The target was the bacterial sulfurtransferase TusA.

Target sequence: MRTVDARGLSCPEPVILTKKALEAGESMYQILVDNPTAKENVTRFATHQGYKVSYKEESEDYILTLKK

Starting antibody Fv, with its heavy chain (HC) and light chain (LC) each numbered sequentially: VH: QVQLVQSGAEVKKPGSSVKVSCKASGGTSTVSIASWVRQAPGQGLEYLGWINVSYGIPKYNEKFKGRVTITADKSTSTAYMELSSLRSEDTAVYYCARLIFNIITGTYGHYWGQGTMVTVSS VL: DVVMTQSPLSLPVTLGQPASISCRSSQSLVLSPDYQGLYWFQQRPGQSPRRLIYKASKLDSGVPDRFSGSGSGTDFTLKISRVEAEDVGVYYCMQKLEGSRTFGQGTKLEIK

Modelled complex:
């Protein structure tokens, strides 16, 4: 499972980093974001790419899990 | 347990620069955001900026943009803050704070370094 | 340029009594219905700051439950239900909106 730490970054960087990571073609990813806008945008992007997206809150952050 | 260790105190002349380091224990299994906060003697906290250590992408408080440079070395889990064109009002304790996530264990924590005193005097 | 204003700046309190610190933001800190970018920090004498509260009302790990945070939008409050000797120090609110972070001036809590 590949981990992408997109915390501290503003639109559009979290989606850009996620897009680059998905080029590896792995079946499972973990994406860390630190705001609800980034959570929504990465979720929408990954869903459009065919992934099932779940998340959990850890302190102030969101840890997204992307599965195909 | 994660520890943050900052570089030692510095005495600087006006017009010079200072570079403070902040190293996290925890090895290559961690990812983090490193924040820099300063406190002038008898004063409150002031935010300088932060960096995503994994990608080396900094953000700055606009007040310090142009004088502060924040960088990171992912391989050593070390963040750096450099402040240029120093003035006497830059005399302060400089703190690093890190939001750390261990990608193997899932351990999450918010940690502060011990602070680095920077004194700017003639 | 988000301005954070705390009151009072000095807060003498009797041991065992409640304490309340106000923080006001020049802009709304609502990022979503469940997410407000308001944080509280404590700095004990001679120590580095530590985070107490995140997302306006969530206690950080290891923070005693006598601390609580409340408020919405631009007006926020940190409460200590029963002040203990170890609570002496300076308390700061901080905003965290996308792309900016600003501290309030601090509130010095002292035992009288």
């Amino acid at each position: 499972m590949r981990t992408v730490d997109a915390r501290g970054l503003s639109c559009p960087e979290p989606v850009i980093l996620t897009k680059k990571a998905l080029e590896a073609g792995e079946s499972m990813y973990q994406i860390l974001v630190d705001n609800p806008t980034a959570k929504e945008n990465v979720t929408r992007f990954a869903t459009h790419q065919g992934y099932k997206v779940s998340y959990k809150e850890e302190s102030e952050d969101y840890i997204l899990t992307l599965k195909k | 347990q994660v520890q943050l260790v900052q570089s030692g105190a510095e005495v600087k002349k006006p017009g010079s620069s200072v570079k403070v380091s902040c190293k996290a224990s925890g090895g290559t299994s961690t990812v983090s955001i490193a924040s820099w906060v300063r406190q002038a003697p008898g004063q409150g906290l002031e935010y300088l900026g932060w960096i995503n250590v994994s990608y080396g992408i900094p953000k700055y408080n606009e007040k310090f943009k142009g004088r502060v440079t924040i960088t990171a070395d992912k391989s050593t889990s070390t963040a750096y803050m450099e402040l240029s064109s120093l003035r006497s009002e830059d005399t302060a304790v400089y703190y690093c704070a890190r939001l750390i996530f261990n990608i193997i264990t899932g351990t999450y924590g918010h940690y502060w370094g011990q602070g680095t005193m920077v004194t700017v005097s003639s | 340029d988000v301005v954070m204003t705390q009151s009072p700046l000095s807060l003498p309190v009797t041991l065992g009594q409640p304490a309340s610190i106000s923080c006001r933001s020049s802009q709304s800190l609502v990022l979503s219905p469940d997410y407000q970018g308001l944080y509280w920090f404590q700095q004990r004498p001679g120590q580095s700051p530590r985070r107490l509260i995140y997302k306006a009302s969530k206690l950080d790990s290891g923070v005693p439950d006598r601390f609580s945070g409340s408020g919405s939008g631009t007006d926020f409050t940190l409460k200590i239900s029963r002040v203990e000797a170890e609570d002496v120090g300076v308390y700061y609110c901080m905003q965290k909106l996308e792309g900016s972070r600003t501290f309030g001036q601090g509130t010095k809590l002292e035992i009288k």

All structures and changes in binding were predicted by computation, and none was confirmed by measurement.

The first variant carried HC N52D in CDR-H2, where the asparagine hydrogen-bonded to the backbone of target D5 and R7. Scored against the target, it showed a large loss in predicted affinity. No reliable bound structure emerged. Aspartate cannot donate hydrogen bonds as asparagine does, which may have left the target backbone without a partner.

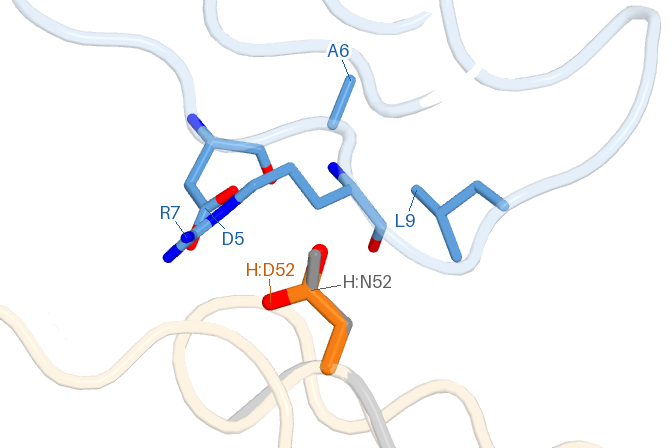
HC N52D is overlaid on the baseline pose near target D5, A6, R7 and L9, with the old side chain gray, the new one orange and target residues blue. These views use one predicted model apiece and draw its polar contacts as dashes; the description keeps to bonds found in a majority of the models.

HC Y108W + LC E98K changed a CDR-H3 tyrosine that touched target E58, S59 and D61, and a CDR-L3 glutamate that met target S10 and the C11 backbone. Given both mutations, the binder was predicted to bind far worse. It could not be placed with confidence, so the added bulk, the charge reversal or both might have been responsible.

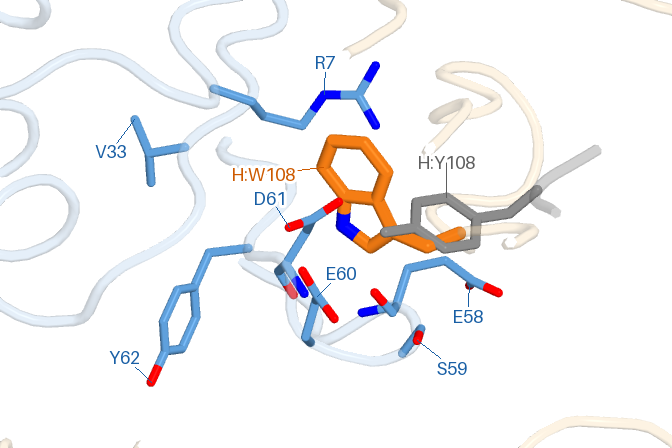
HC Y108W is overlaid on the baseline pose near target R7, E58, S59 and D61.

HC I57L + LC Y54D altered a CDR-H2 isoleucine resting on target L9 and a framework tyrosine lying against target S59 and E60. The computed effect on binding was strongly detrimental. The pose was uncertain. An aspartate beside target E60 could have been repelled, though neither mutation was tested alone.

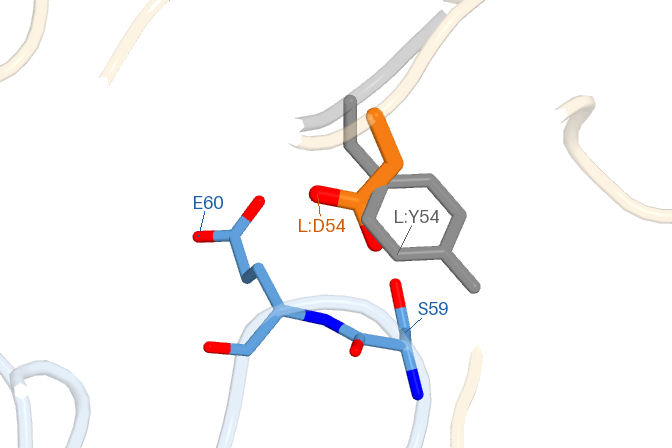
LC Y54D is overlaid on the baseline pose beside target S59 and E60.

LC Y35N shortened a CDR-L1 residue that leaned on target P36 and Y62 and hydrogen-bonded to the backbone of target D34 and E60. Under this mutation, predicted affinity hardly moved, and the baseline was kept. The asparagine made only a hydrogen bond to target Y62, while LC K58 gained a salt bridge to target E57. These may have offset the lost contacts.

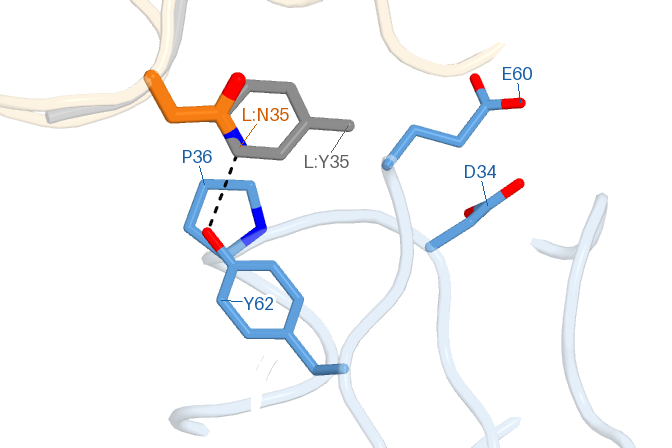
LC Y35N is shown with target D34, P36, E60 and Y62.

LC K55V replaced a CDR-L2 lysine that formed a salt bridge with target E57 and touched target E60. This variant showed a loss in modelled affinity. Valine kept the contact with target E60, but the bridge disappeared, as did a backbone hydrogen bond from HC L99 to target R7. LC K58 paired with target E57 instead, apparently without making up the difference.

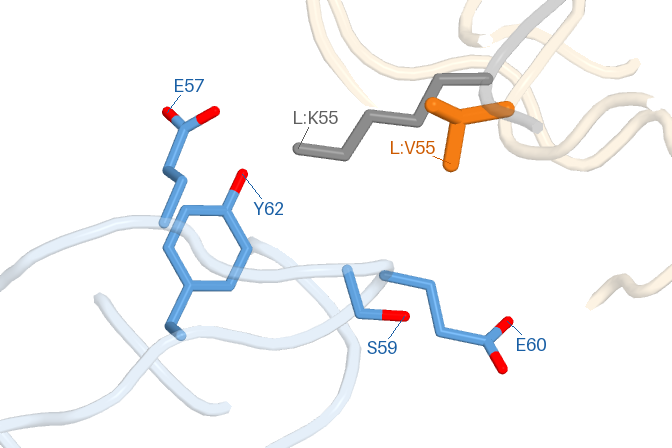
LC K55V is shown with target E57, S59, E60 and Y62.

HC I33K + LC Y54A changed the CDR-H1 isoleucine lying against target R7 and the tyrosine beside target S59 and E60. With this pair, the binder was expected to bind much worse. No dependable pose was found. Repulsion between lysine and target R7 was one plausible cause, and loss of the aromatic ring another.

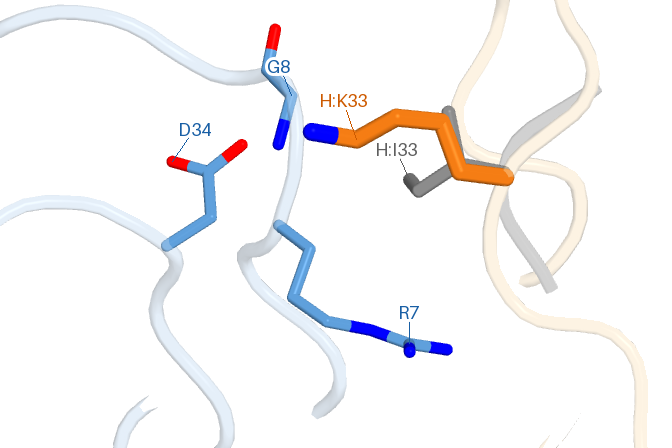
HC I33K is overlaid on the baseline pose near target R7, G8 and D34.

LC L31Q exchanged a CDR-L1 leucine that rested on target P36. The predicted effect on binding was strongly favorable, and the variant became the baseline. Glutamine preserved the proline contact, and LC R101 gained a salt bridge to target D34. An amide probably suited the polar surroundings of target D34 and N35 better than a hydrocarbon did.

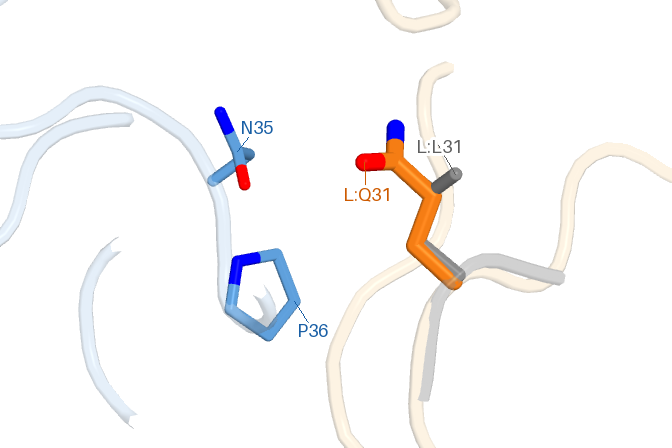
LC L31Q is shown with target N35 and P36.

HC V31L enlarged a CDR-H1 valine that touched target D5 and made a backbone hydrogen bond to target R7. Under this mutation, computed affinity fell sharply. Both contacts survived, and HC Y108 and LC K58 gained others, but HC I103 lost touch with target T3. Leucine may have crowded that corner, although the contacts did not explain so large a drop.

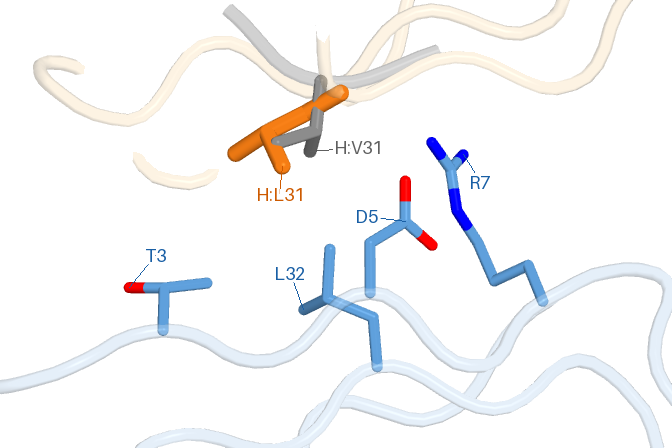
HC V31L is shown with target T3, D5, R7 and L32.

HC V31F put a ring in place of the same valine, next to target D5 and R7. The variant showed a loss in predicted affinity, milder than with leucine. Phenylalanine also reached target T3, but the hydrogen bond from HC Y108 to target D61 and the salt bridge from LC K96 to target D34 were lost. Both larger residues seemed to disturb contacts elsewhere, with the ring's extra packing perhaps repaying some of the cost.

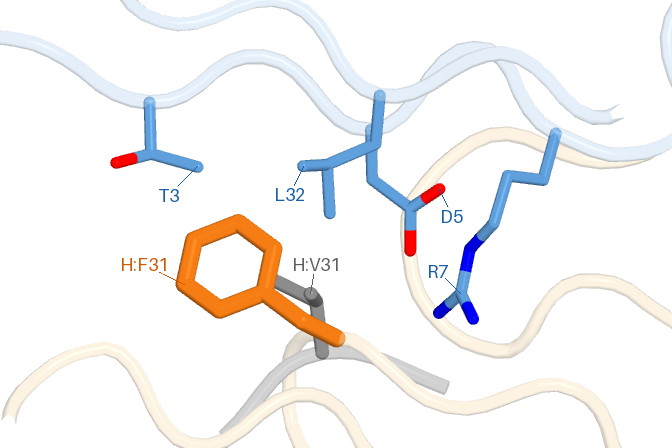
HC V31F is shown with target T3, D5, R7 and L32.

LC Y35R replaced the tyrosine that touched target P36, Y62 and the backbone of D34 and E60. Given arginine, the binder was predicted to bind far worse. The backbone bonds and proline contact persisted, but contact with target Y62 vanished, and LC K96 and R101 lost their salt bridges to target D34. Unlike neutral asparagine, an extra positive charge may have unsettled those pairings.

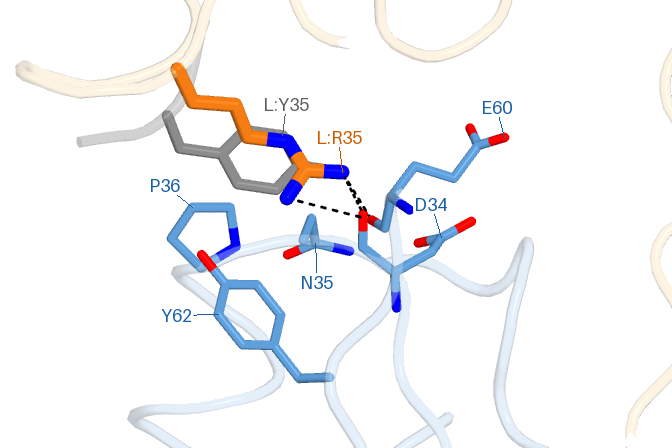
LC Y35R is shown with target D34, N35, P36, E60 and Y62.

HC K59E reversed the charge of a CDR-H2 lysine that only grazed target G8 and S10. The modelled effect on binding was strongly detrimental. Glutamate gained hydrogen bonds to target S10, yet HC Y108 let go of target D61, LC Y35 lost its bond to target E60, and LC D34 came close to the similarly charged target E57. The damage elsewhere probably outweighed the local gain.

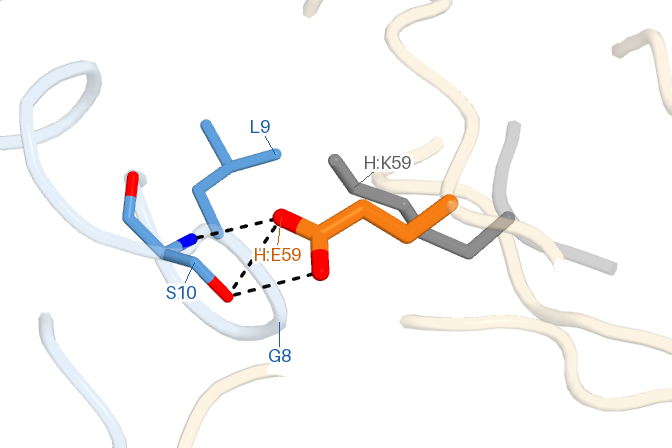
HC K59E is shown with target G8, L9 and S10.

HC Y108S removed the CDR-H3 ring that lay across target E58, S59 and D61 and hydrogen-bonded to the last. Predicted affinity moved upward, and the mutation joined LC L31Q in the baseline. Serine sat against target E58 and made a backbone hydrogen bond to it, although LC R101 lost its bridge to target D34. A small residue may have let CDR-H3 settle more easily against this acidic stretch.

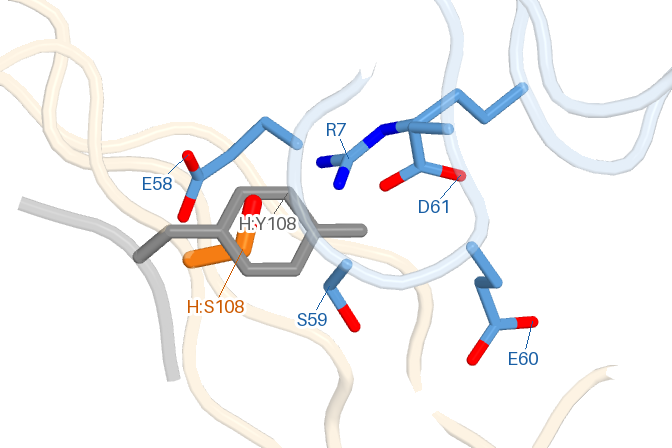
HC Y108S is shown with target R7, E58, S59, E60 and D61.

HC N52R replaced the asparagine that bonded to the backbone of target D5 and R7 and now also touched target L9. Scored against the target, it showed a large loss in computed affinity. Arginine lost the bond to target R7, while HC W50 lost its bond to the target G8 backbone and HC I57 left target L9. The long side chain likely displaced its neighbors.

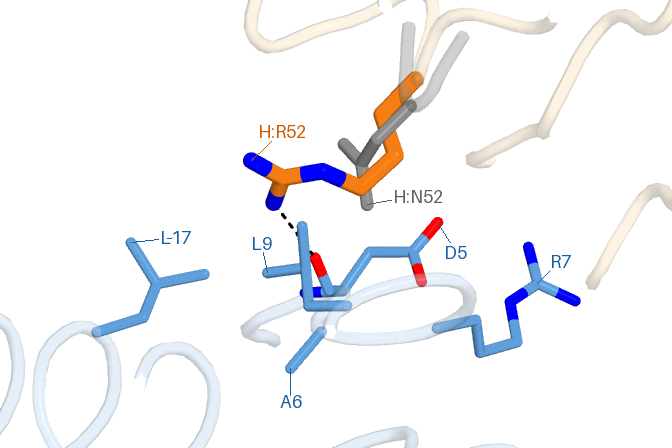
HC N52R is shown with target D5, A6, R7, L9 and L17.

HC N52H changed the same asparagine beside target D5, R7 and L9. With histidine, the binder was expected to bind much worse. The ring kept both backbone bonds and added packing, but HC W50 and I57 lost the same contacts as with arginine, and LC Q31 left target P36. Together, the substitutions here suggested a need for both asparagine's compactness and its hydrogen-bond donor.

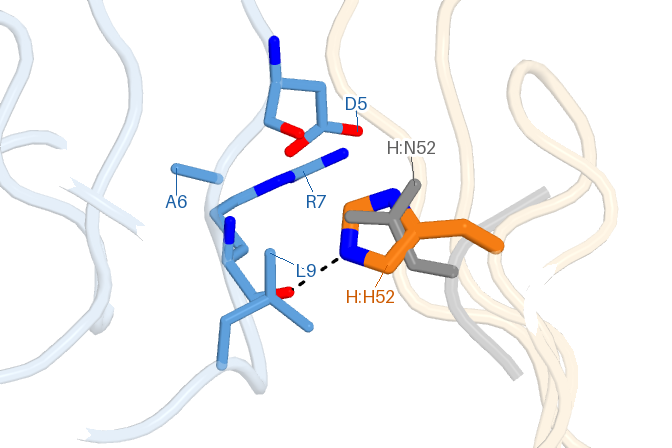
HC N52H is shown with target D5, A6, R7 and L9.

HC I33V + HC L99N altered the CDR-H1 isoleucine against target R7 and a CDR-H3 leucine against target E60. The predicted effect on binding was favorable, and both mutations were kept. Valine touched target R7 and G8, while asparagine made a backbone hydrogen bond to target R7 and a hydrogen bond to target E60, whose backbone lost its bond with LC Y35. A snugger fit or a polar partner for the acid could have helped, but the contributions could not be separated.

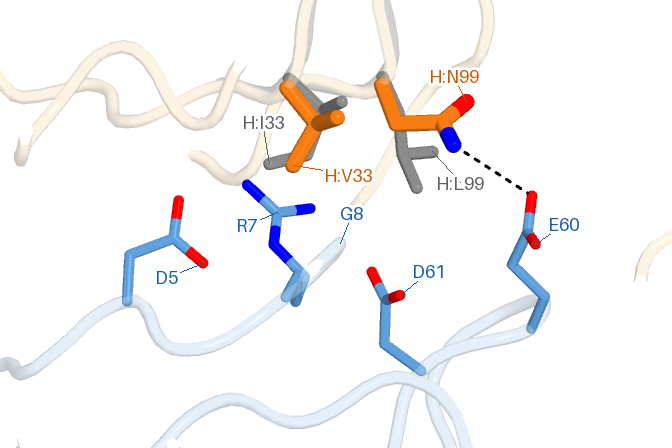
HC I33V + HC L99N is shown with target D5, R7, G8, E60 and D61.

The best design combined HC I33V + HC L99N + HC Y108S + LC L31Q and was predicted to bind far better than the starting antibody, with a confidently modelled interface.

Final sequence: VH: QVQLVQSGAEVKKPGSSVKVSCKASGGTSTVSVASWVRQAPGQGLEYLGWINVSYGIPKYNEKFKGRVTITADKSTSTAYMELSSLRSEDTAVYYCARNIFNIITGTSGHYWGQGTMVTVSS VL: DVVMTQSPLSLPVTLGQPASISCRSSQSLVQSPDYQGLYWFQQRPGQSPRRLIYKASKLDSGVPDRFSGSGSGTDFTLKISRVEAEDVGVYYCMQKLEGSRTFGQGTKLEIK

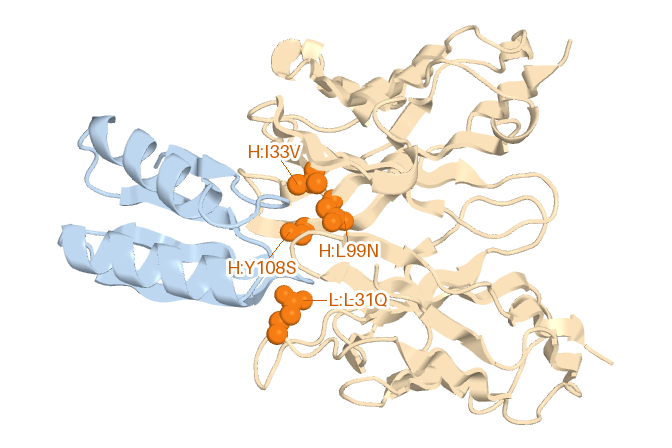
The final complex is shown with the target pale blue, the binder pale orange and the side chains that differ from the start as orange spheres.

The predictions favored compact side chains along target D5 to L9: valine at HC 31 and asparagine at HC 52, with valine at HC 33 as part of a pair. Hydrophobic contacts remained from HC I57 to target L9, HC Y55 to target L17, and HC F101 to target L32 and I63, though none was tested alone.

Against the acidic stretch from target E57 to D61, the preferred design kept the salt bridges of LC R51, K55 and K96 and the ring of LC Y54, and placed small polar residues at HC 99 and 108. Near target P36, the predictions favored glutamine at LC 31 and a neutral tyrosine or asparagine at LC 35.

They disfavored extra bulk at HC 31 or 52, an acid at HC 52 or 59, arginine at LC 35 and valine in place of LC K55. New contacts often failed to raise predicted affinity when established ones were lost elsewhere.